The target is a TonB C-terminal domain-containing protein from Sphingomonas kyeonggiensis.

Target sequence: MRWLLPIALLAAPAASVAAVPHRYAVILAVTVDAEGRLVEVKLSKVIDAESGSTDAVDVPVPPQWMDAARAWLAKRDQPHEAKTYFTYAFYDPARPSEVLTGKQ

Starting nanobody, numbered sequentially along its chain: EVQLVESGGGLVQPGGSLRLSCTTSTSISDILRMGWYRQAPGKQRELVASIISDGSTNYADSMKGRFTISRDNARNTVFLEMNNLTTEDTAVYYCNALQLSGPGILRIYWGQGTQVTVSS

In silico complex, binder last:
């Protein structure tokens, strides 16, 4: 019988340098009908709001954030024509149910 | 297209204070986020502070308590108040704006930078 050495000793997480706290801008594609009712809200793009870059980042946006974003959009005035338009809101991973908006 | 103009840099003694200004060519209420970044010689550019359109702020940990970002929407200006400066704060400070400028189009604008030198 071979000896077994568990090799599971490592993964000490790299000691993180104190990272700058990051917020994300979530670009939303919003589809409304001719009466201004929300038909669909899709995540289009996520960027790091703090990085100084517009490159998309692969950060998962949780379903509760998307639900809050839909609720926020349902309270806004919408165009009364069938169309898709783009808007944004901020996502903070420390507060994943809060949609941070600057206006409208 | 957004133009950013920084001012307020200069030479200051350790322990001193400076206030940087960044004026935009468009209303800052139309800009998703304004930020201050700095780059010291031989170092990578790093975030100092940012302010998003609802007025909430974010700071790099090493700046907390010494630096304050604020904005004046009527003047289209964002400020960085820097207190208790040390030689390690010597850098070029850049203003930055993030804008959603069209259908799904994000744009980033940088100012020219303003030099801050902390020396005795």
């Amino acid at each position: 019988m071979r000896w077994l050495l568990p090799i599971a000793l490592l993964a000490a997480p790299a000691a993180s340098v104190a990272a700058v706290p990051h917020r994300y801008a979530v670009i939303l594609a919003v589809t409304v009908d001719a009466e201004g009712r929300l038909v669909e809200v899709k995540l289009s793009k996520v960027i790091d709001a703090e990085s100084g870059s517009t490159d998309a980042v692969d950060v998962p946006v949780p379903p509760q954030w998307m639900d809050a974003a839909r609720a926020w959009l349902a309270k806004r005035d919408q165009p009364h024509e069938a169309k898709t338009y783009f808007t944004y809101a901020f996502y903070d991973p420390a507060r994943p149910s809060e949609v941070l908006t600057g206006k409208q | 297209e957004v133009q950013l103009v920084e001012s307020g840099g200069g030479l200051v003694q350790p322990g001193g204070s400076l206030r940087l200004s960044c004026t935009t060519s468009t209303s800052i209420s139309d800009i998703l986020r304004m930020g201050w970044y700095r780059q010291a010689p031989g170092k990578q550019r790093e975030l100092v502070a940012s302010i998003i359109s609802d007025g909430s702020t974010n700071y790099a940990d090493s700046m907390k308590g010494r630096f304050t970002i604020s904005r004046d929407n009527a003047r289209n200006t964002v400020f960085l108040e820097m207190n208790n400066l040390t030689t390690e704060d010597t850098a070029v400070y850049y203003c930055n704006a993030l804008q959603l400028s069209g259908p799904g189009i994000l744009r980033i604008y940088w100012g020219q930078g303003t030099q801050v030198t902390v020396s005795s």

All structures and binding outcomes here are computed predictions, not measurements.

Is the Leu98→Glu design a poorer binder than the starting nanobody? Yes, it is predicted to be poorer. Leu98, in the binder's CDR3 loop, rests against target Ile47, whereas the glutamate design has no reliable modelled pose. A likely reason is the cost of placing a charge beside a hydrophobic side chain. The starting nanobody remains the parent sequence.

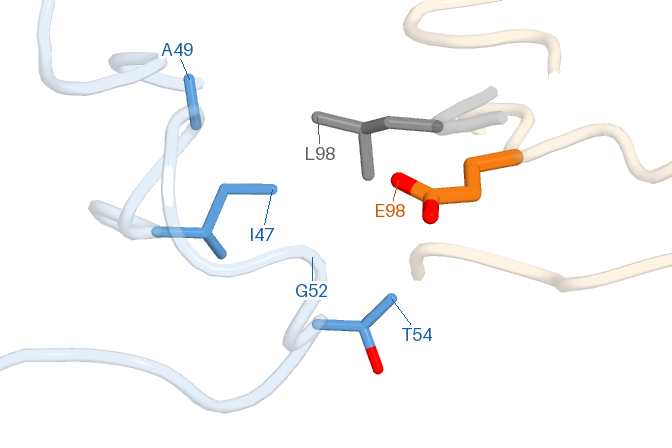
Leu98→Glu is shown with the old side chain gray, the new one orange, and target Ile47, Ala49, Gly52 and Thr54 blue. Each close-up shows one of several predicted models, with close polar atoms joined by dashes; some don't hold up in repeat predictions, and the text doesn't count them.

Suppose we are deciding whether to order a design with Thr57→Leu, in CDR2. Does it bind the target better or worse than the parent sequence? Neither; predicted binding is about the same. Threonine only grazes target Arg23, and leucine finds no lasting partner. Elsewhere, binder Arg33 gains a hydrogen bond to the target's Ser51 backbone, while binder Leu47 and Ser50 lose contacts. The substitution is not kept.

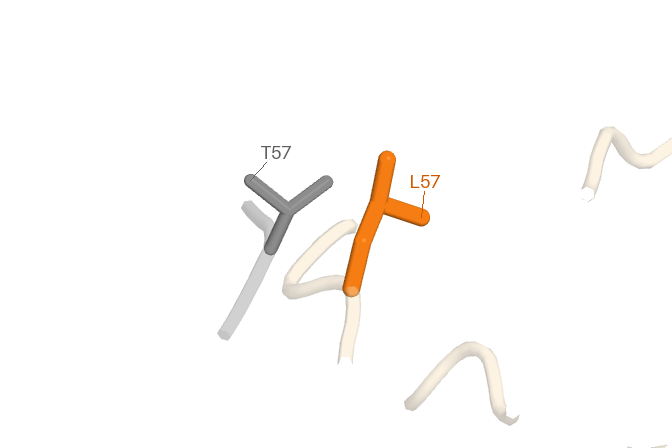
Thr57→Leu is shown with no target residue near enough to draw.

Say we engineer Ile108→Ser into CDR3: gain, loss or no real change? A predicted gain in binding. Isoleucine lies along the target loop at Gly52, Ser53 and Thr54, while serine hydrogen-bonds to the Gly52 backbone. Binder Tyr37 and Leu98 also gain packing on this loop, though Leu98 leaves target Ile47 and binder Pro103 leaves target Phe86. The loop's exposed backbone seems to suit a small polar partner. This design becomes the parent sequence.

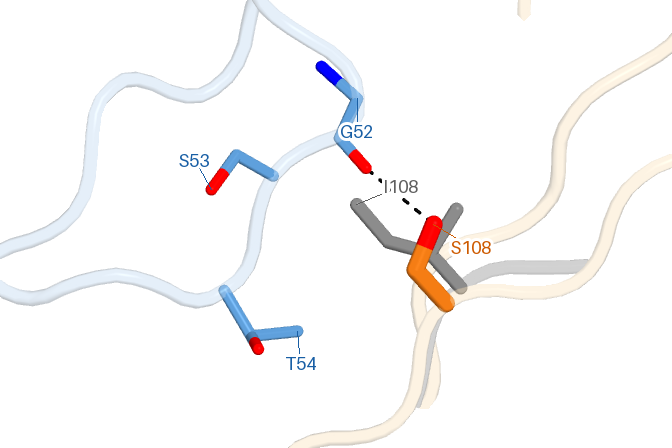
Ile108→Ser is shown beside target Gly52, Ser53 and Thr54.

Does Tyr59→Trp, in CDR2, give a poorer binder than the new parent sequence? Yes, computed binding is weaker. Tyrosine just brushes target Val20, and tryptophan holds no steady contact. Binder Tyr37 loses its contacts with target Ser51 and Gly52, and binder Ser50 loses a hydrogen bond to target Glu50, so the larger ring may act indirectly by unsettling the fit.

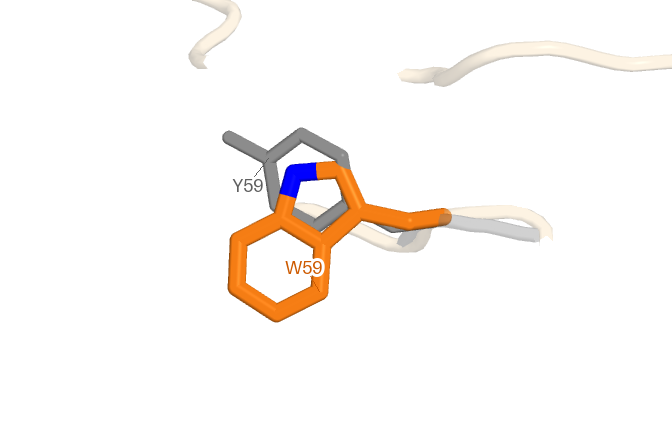
Tyr59→Trp is shown with the old binder overlaid on the new pose and no target residue in range.

Would a design with Leu32→Phe, in CDR1, bind better or worse? Far worse, by prediction. Leu32 nestles against target Ala25, Tyr88 and Phe90, and with phenylalanine no convincing complex emerges. Both side chains are hydrophobic, so shape is the probable problem: a broad, rigid ring may not fit where leucine does.

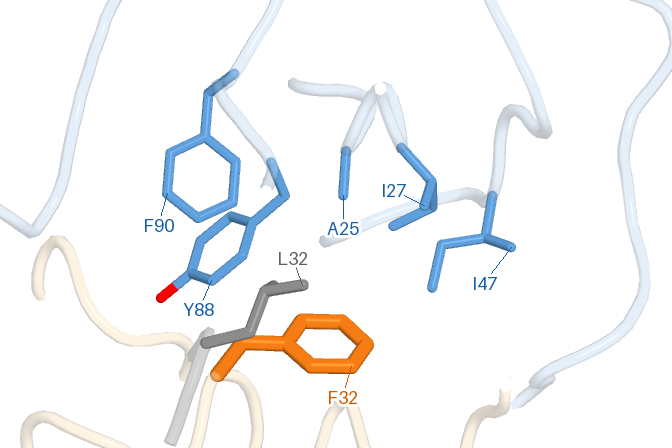
Leu32→Phe is shown among target Ala25, Ile27, Ile47, Tyr88 and Phe90.

Suppose CDR3 carries Leu106→Ile: is that a gain, a loss or neither? No real change is predicted. Leucine meets target Ile27, Lys45, Ile47 and Thr54, and isoleucine retains all but Lys45. Binder Leu98 and Pro103 add packing on target Ala49 and Phe86, respectively. This largely nonpolar patch appears to accept either isomer, and Leu106 stays.

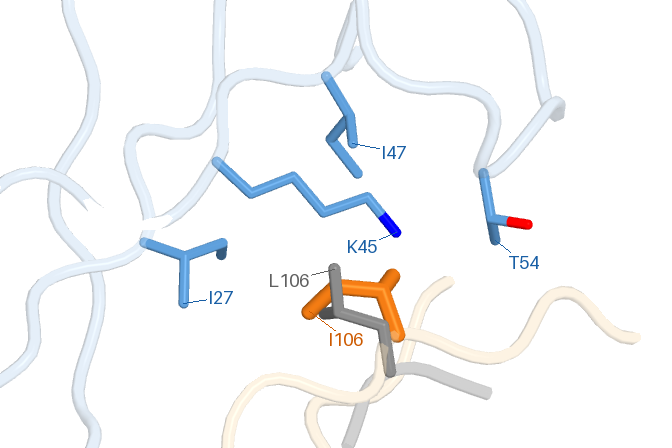
Leu106→Ile is shown against target Ile27, Lys45, Ile47 and Thr54.

Is the Arg33→Asp design a poorer binder than the parent sequence? Yes, it is predicted to be much poorer. Arg33, in CDR1, hydrogen-bonds to the backbone of target Ala49, while the aspartate design cannot be placed with confidence. Aspartate's charged side chain cannot donate a hydrogen bond to a backbone carbonyl, and nearby target Glu50 may repel it.

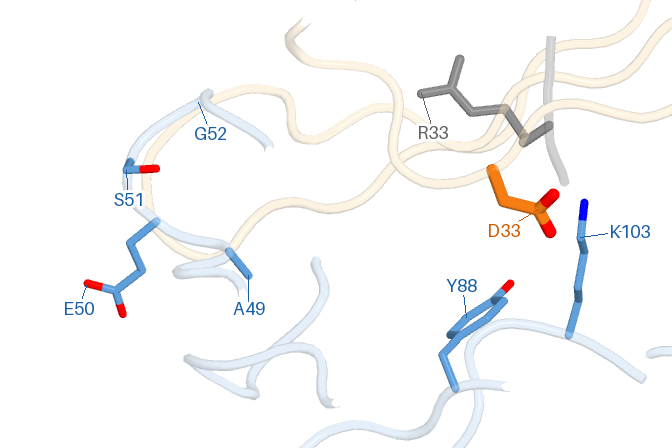
Arg33→Asp is shown with target Ala49 through Gly52, Tyr88 and Lys103.

If we order Arg33→Trp instead, should we expect better or worse binding? Worse; predicted binding drops sharply. Where arginine bonds to the target's Ala49 backbone, tryptophan yields no dependable pose. It brings no negative charge, so its rigid bulk so close to the target loop is the more plausible cause.

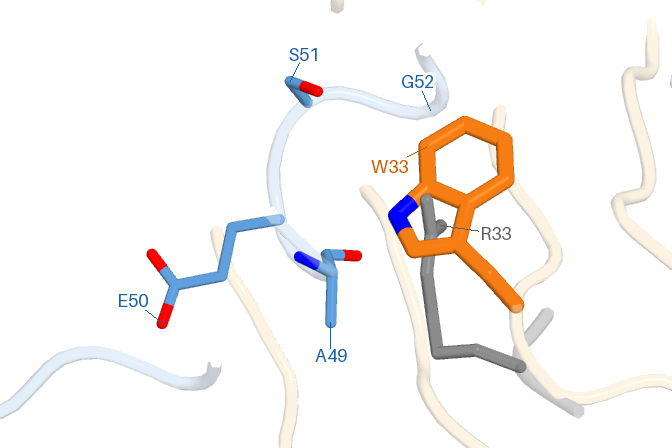
Arg33→Trp is shown beside target Ala49, Glu50, Ser51 and Gly52.

Say we put Gly104→Leu into CDR3: does binding rise, fall or hold? It holds about level in the prediction. Glycine scarcely reaches target Phe86, whereas leucine lies against Ile27, Ser44 and Phe86. Binder Pro103 also gains target Phe86, but binder Leu98 trades target Gly52 for Ala49, and binder Leu100 loses target Thr87. The gains and losses may cancel, and Gly104 stays.

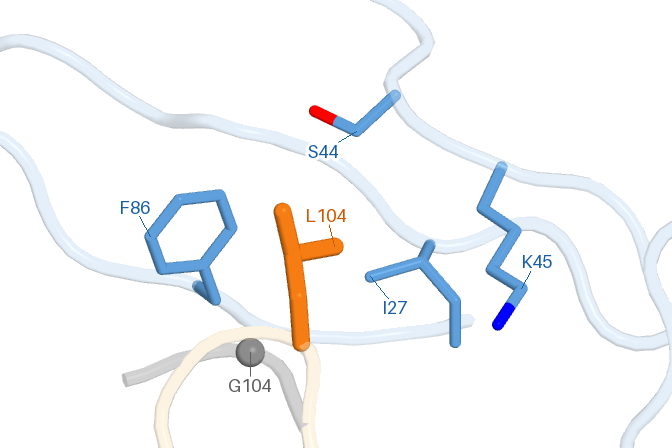
Gly104→Leu is shown with target Ile27, Ser44, Lys45 and Phe86.

Does Ser50→Glu, in the binder's CDR2, give a poorer binder? Yes, a far poorer one as modelled. The serine hydrogen-bonds to target Arg23 and Glu50, and its replacement leaves no trustworthy pose. Glutamate could in principle pair with the arginine, but it probably crowds the site and brings its charge too near the target's own Glu50.

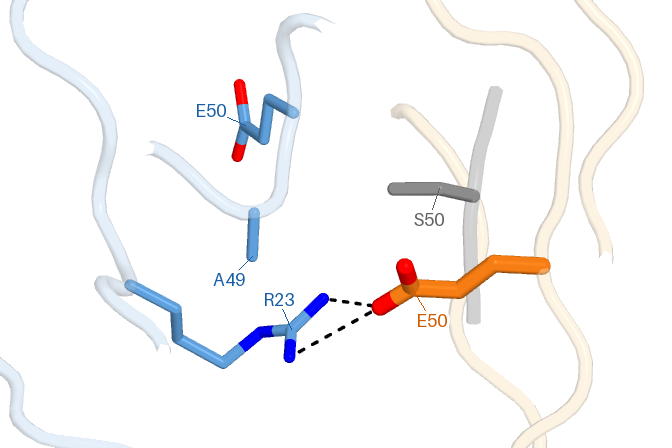
Binder Ser50→Glu is shown with target Arg23, Ala49 and Glu50.

Does a design with Arg33→Ser, in CDR1, bind better or worse than the parent sequence? Better; predicted binding improves greatly. Like arginine, serine hydrogen-bonds to the backbone of target Ala49. Binder Asn96 gains packing on target Gly52, although binder Ser50, Asp54 and Asn58 each lose a contact. Taken with aspartate and tryptophan, this suggests that a small, neutral residue lets the target loop settle while preserving the bond. This design, which also carries Ser108, becomes the parent sequence.

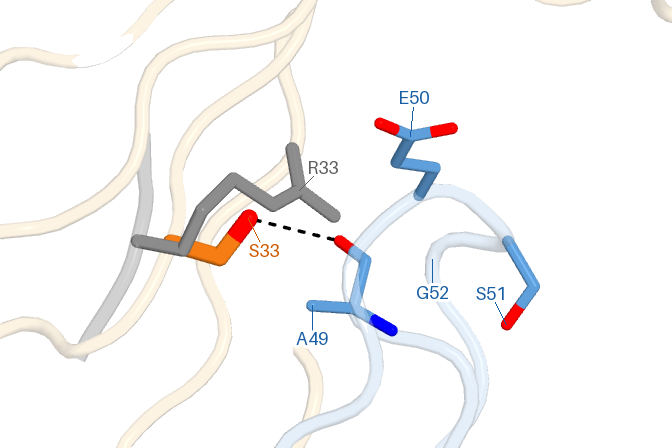
Arg33→Ser is shown beside target Ala49, Glu50, Ser51 and Gly52.

Suppose we introduce Gly102→Leu in CDR3: gain, loss or no real change? No real change in computed binding. Glycine makes only glancing contact with target Phe86, and leucine has no stable partner. The pose shifts, but the added side chain apparently finds nothing useful to cover, and it is not kept.

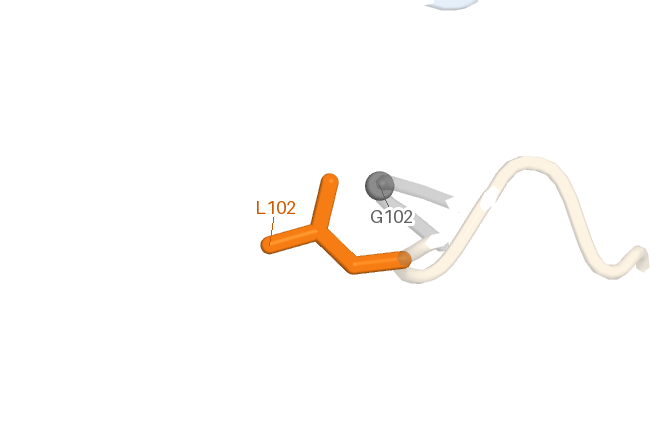
Gly102→Leu is shown with the old binder overlaid on the new pose and no target residue in range.

Is the Gly104→Tyr design a poorer binder than the parent sequence? Yes, it is predicted to be. Glycine hardly meets target Phe86, while tyrosine covers both Phe86 and Ile27. However, binder Leu100 loses its own contact with target Ile27. Since leucine is tolerated at 104 in an earlier parent sequence, the cost may come from the larger ring displacing a useful neighbour.

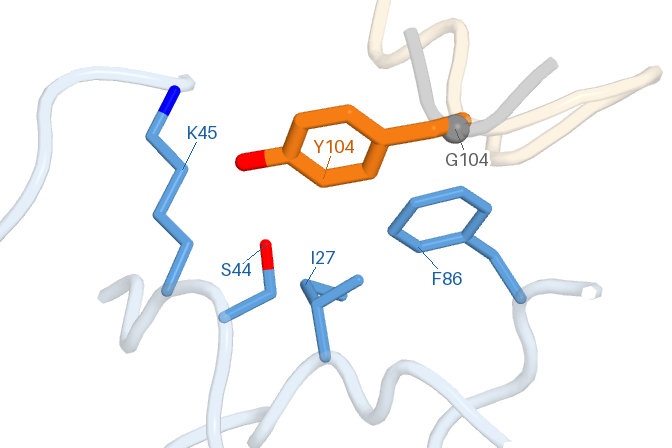
Gly104→Tyr is shown with target Ile27, Ser44, Lys45 and Phe86.

Would a design with Ile31→Thr, in CDR1, bind better or worse? Neither; expected binding is about the same. Both residues merely skim target Tyr88, and binder Leu32 gains a contact with target Ala25. Position 31 seems too peripheral for this change in polarity to matter, so the parent sequence stands.

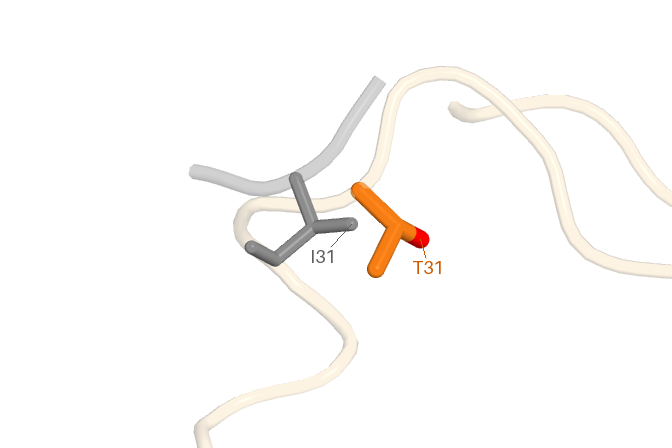
Ile31→Thr is shown with no target residue near enough to draw.

Say we engineer Ser33→Asn into CDR1: gain, loss or no real change? A predicted loss. Asparagine keeps the hydrogen bond to the target's Ala49 backbone and adds packing on that residue, so the contacts alone do not explain the result. A preference for a very small, uncharged side chain would fit all the residues tried here.

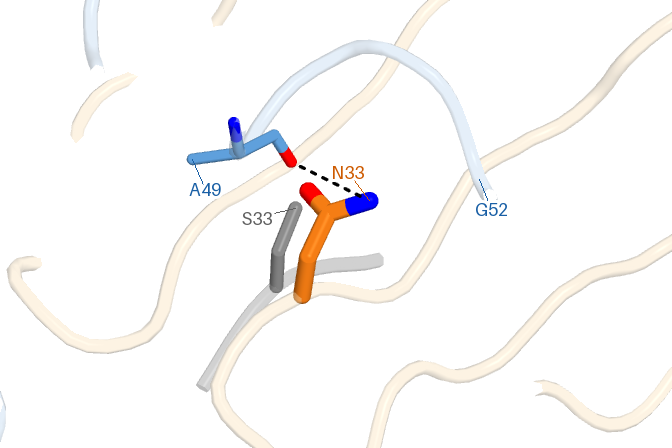
Ser33→Asn is shown beside target Ala49 and Gly52.

Does Ser29→Ile, in CDR1, give a poorer binder? No, an equivalent one by prediction. Serine and isoleucine alike sit at the fringe of target Tyr88. Extra hydrophobic surface generally helps only when it is buried, and little seems to be buried here. Ser29 stays.

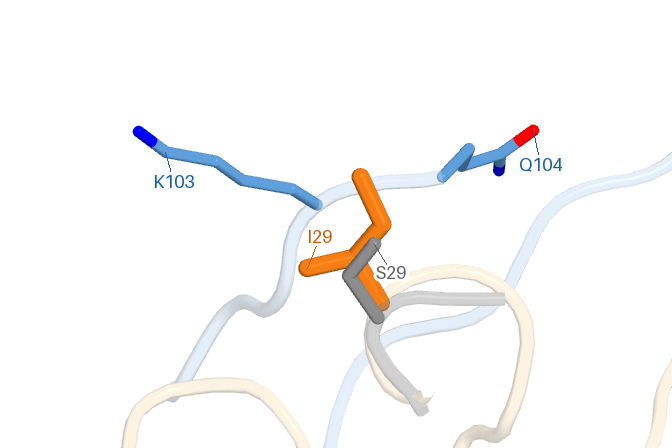
Ser29→Ile is shown with target Lys103 and Gln104.

If we order a design with Asn58→Leu, in CDR2, will it bind better or worse than the parent sequence? Much worse, according to the prediction. Asparagine both touches target Glu50 and hydrogen-bonds to it. Leucine lies against target Arg23 and Glu50 but cannot supply that bond. It probably shields these charged groups from water without offering a polar partner in return.

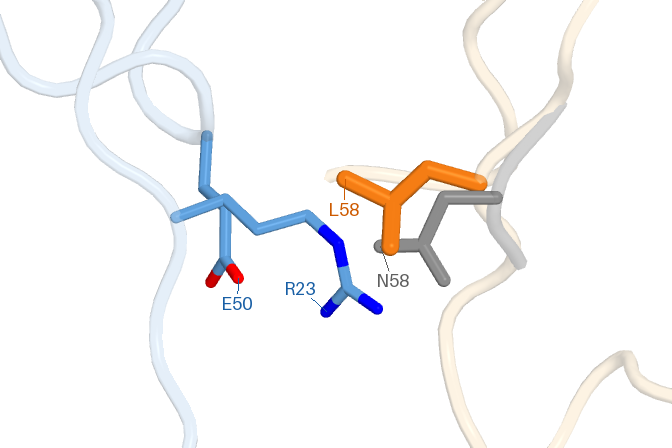
Asn58→Leu is shown with target Arg23 and Glu50, the old binder overlaid on the new pose.

Suppose CDR3 carries Gly102→Tyr: does binding rise, fall or hold? Modelled binding holds about steady. Glycine's faint contact with target Phe86 gives way to a tyrosine with no consistent partner. As with leucine, the side chain seems to lie outside the working interface, and it is not kept.

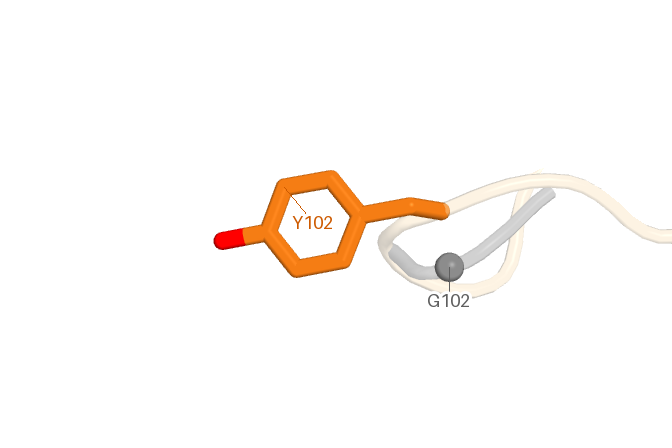
Gly102→Tyr is shown with no target residue near enough to draw.

Is the Ile52→Phe design a poorer binder than the parent sequence? No, it is predicted to be a better one. Ile52, in CDR2, contacts target Arg23 and Phe90. Phenylalanine keeps both and extends to target Ala49 and Glu50, while binder Leu98 gains target Ser53. The ring plausibly spans the gap between the target's strand surface and its loop. This substitution is kept.

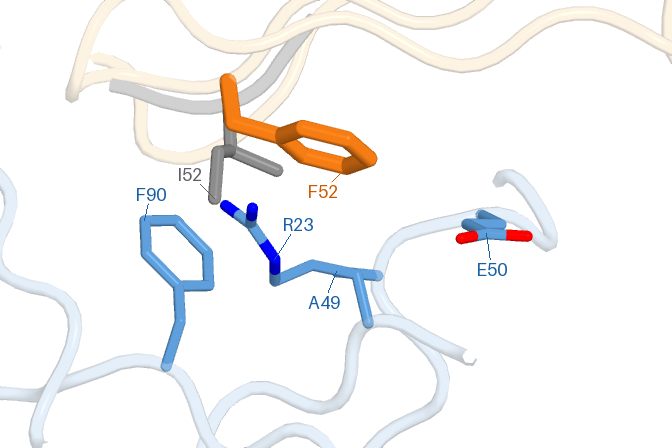
Ile52→Phe is shown among target Arg23, Ala49, Glu50 and Phe90.

The best design combines Ile108→Ser, Arg33→Ser and Ile52→Phe. It has a confidently modelled interface and is predicted to bind far better than the starting nanobody.

Final sequence: EVQLVESGGGLVQPGGSLRLSCTTSTSISDILSMGWYRQAPGKQRELVASIFSDGSTNYADSMKGRFTISRDNARNTVFLEMNNLTTEDTAVYYCNALQLSGPGILRSYWGQGTQVTVSS

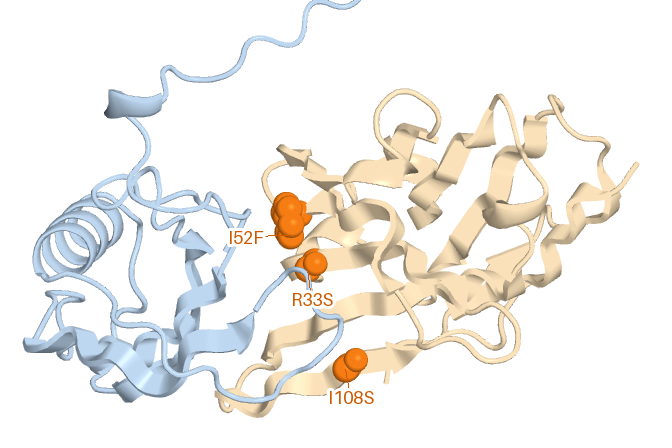
The final complex is shown with the target pale blue, the binder pale orange and the substituted side chains as orange spheres.

Against the target loop from Ala49 to Thr54, the predictions favor small, neutral hydrogen-bonding residues at binder positions 33 and 108, where serines engage the backbone of target Ala49 and Gly52. Binder Tyr37, Asn96, Leu98 and Trp110 hold the same loop.

On the target's strands they favor aliphatic side chains: binder Leu32 on Tyr88 and Phe90, binder Leu100 on Ile27, Thr87 and Tyr88, and leucine or isoleucine at binder position 106 on Ile27 and Ile47. An aromatic ring suits binder position 52. Around it, polar partners meet the target's charges, with binder Asn58 bonding to target Glu50, and binder Asp54 and Ser56 to target Arg23.

The predictions argue against acidic residues at binder positions 33, 50 and 98, aromatic rings at 32, 33 and 104, tryptophan at 59, and leucine in place of the hydrogen-bonding Asn58.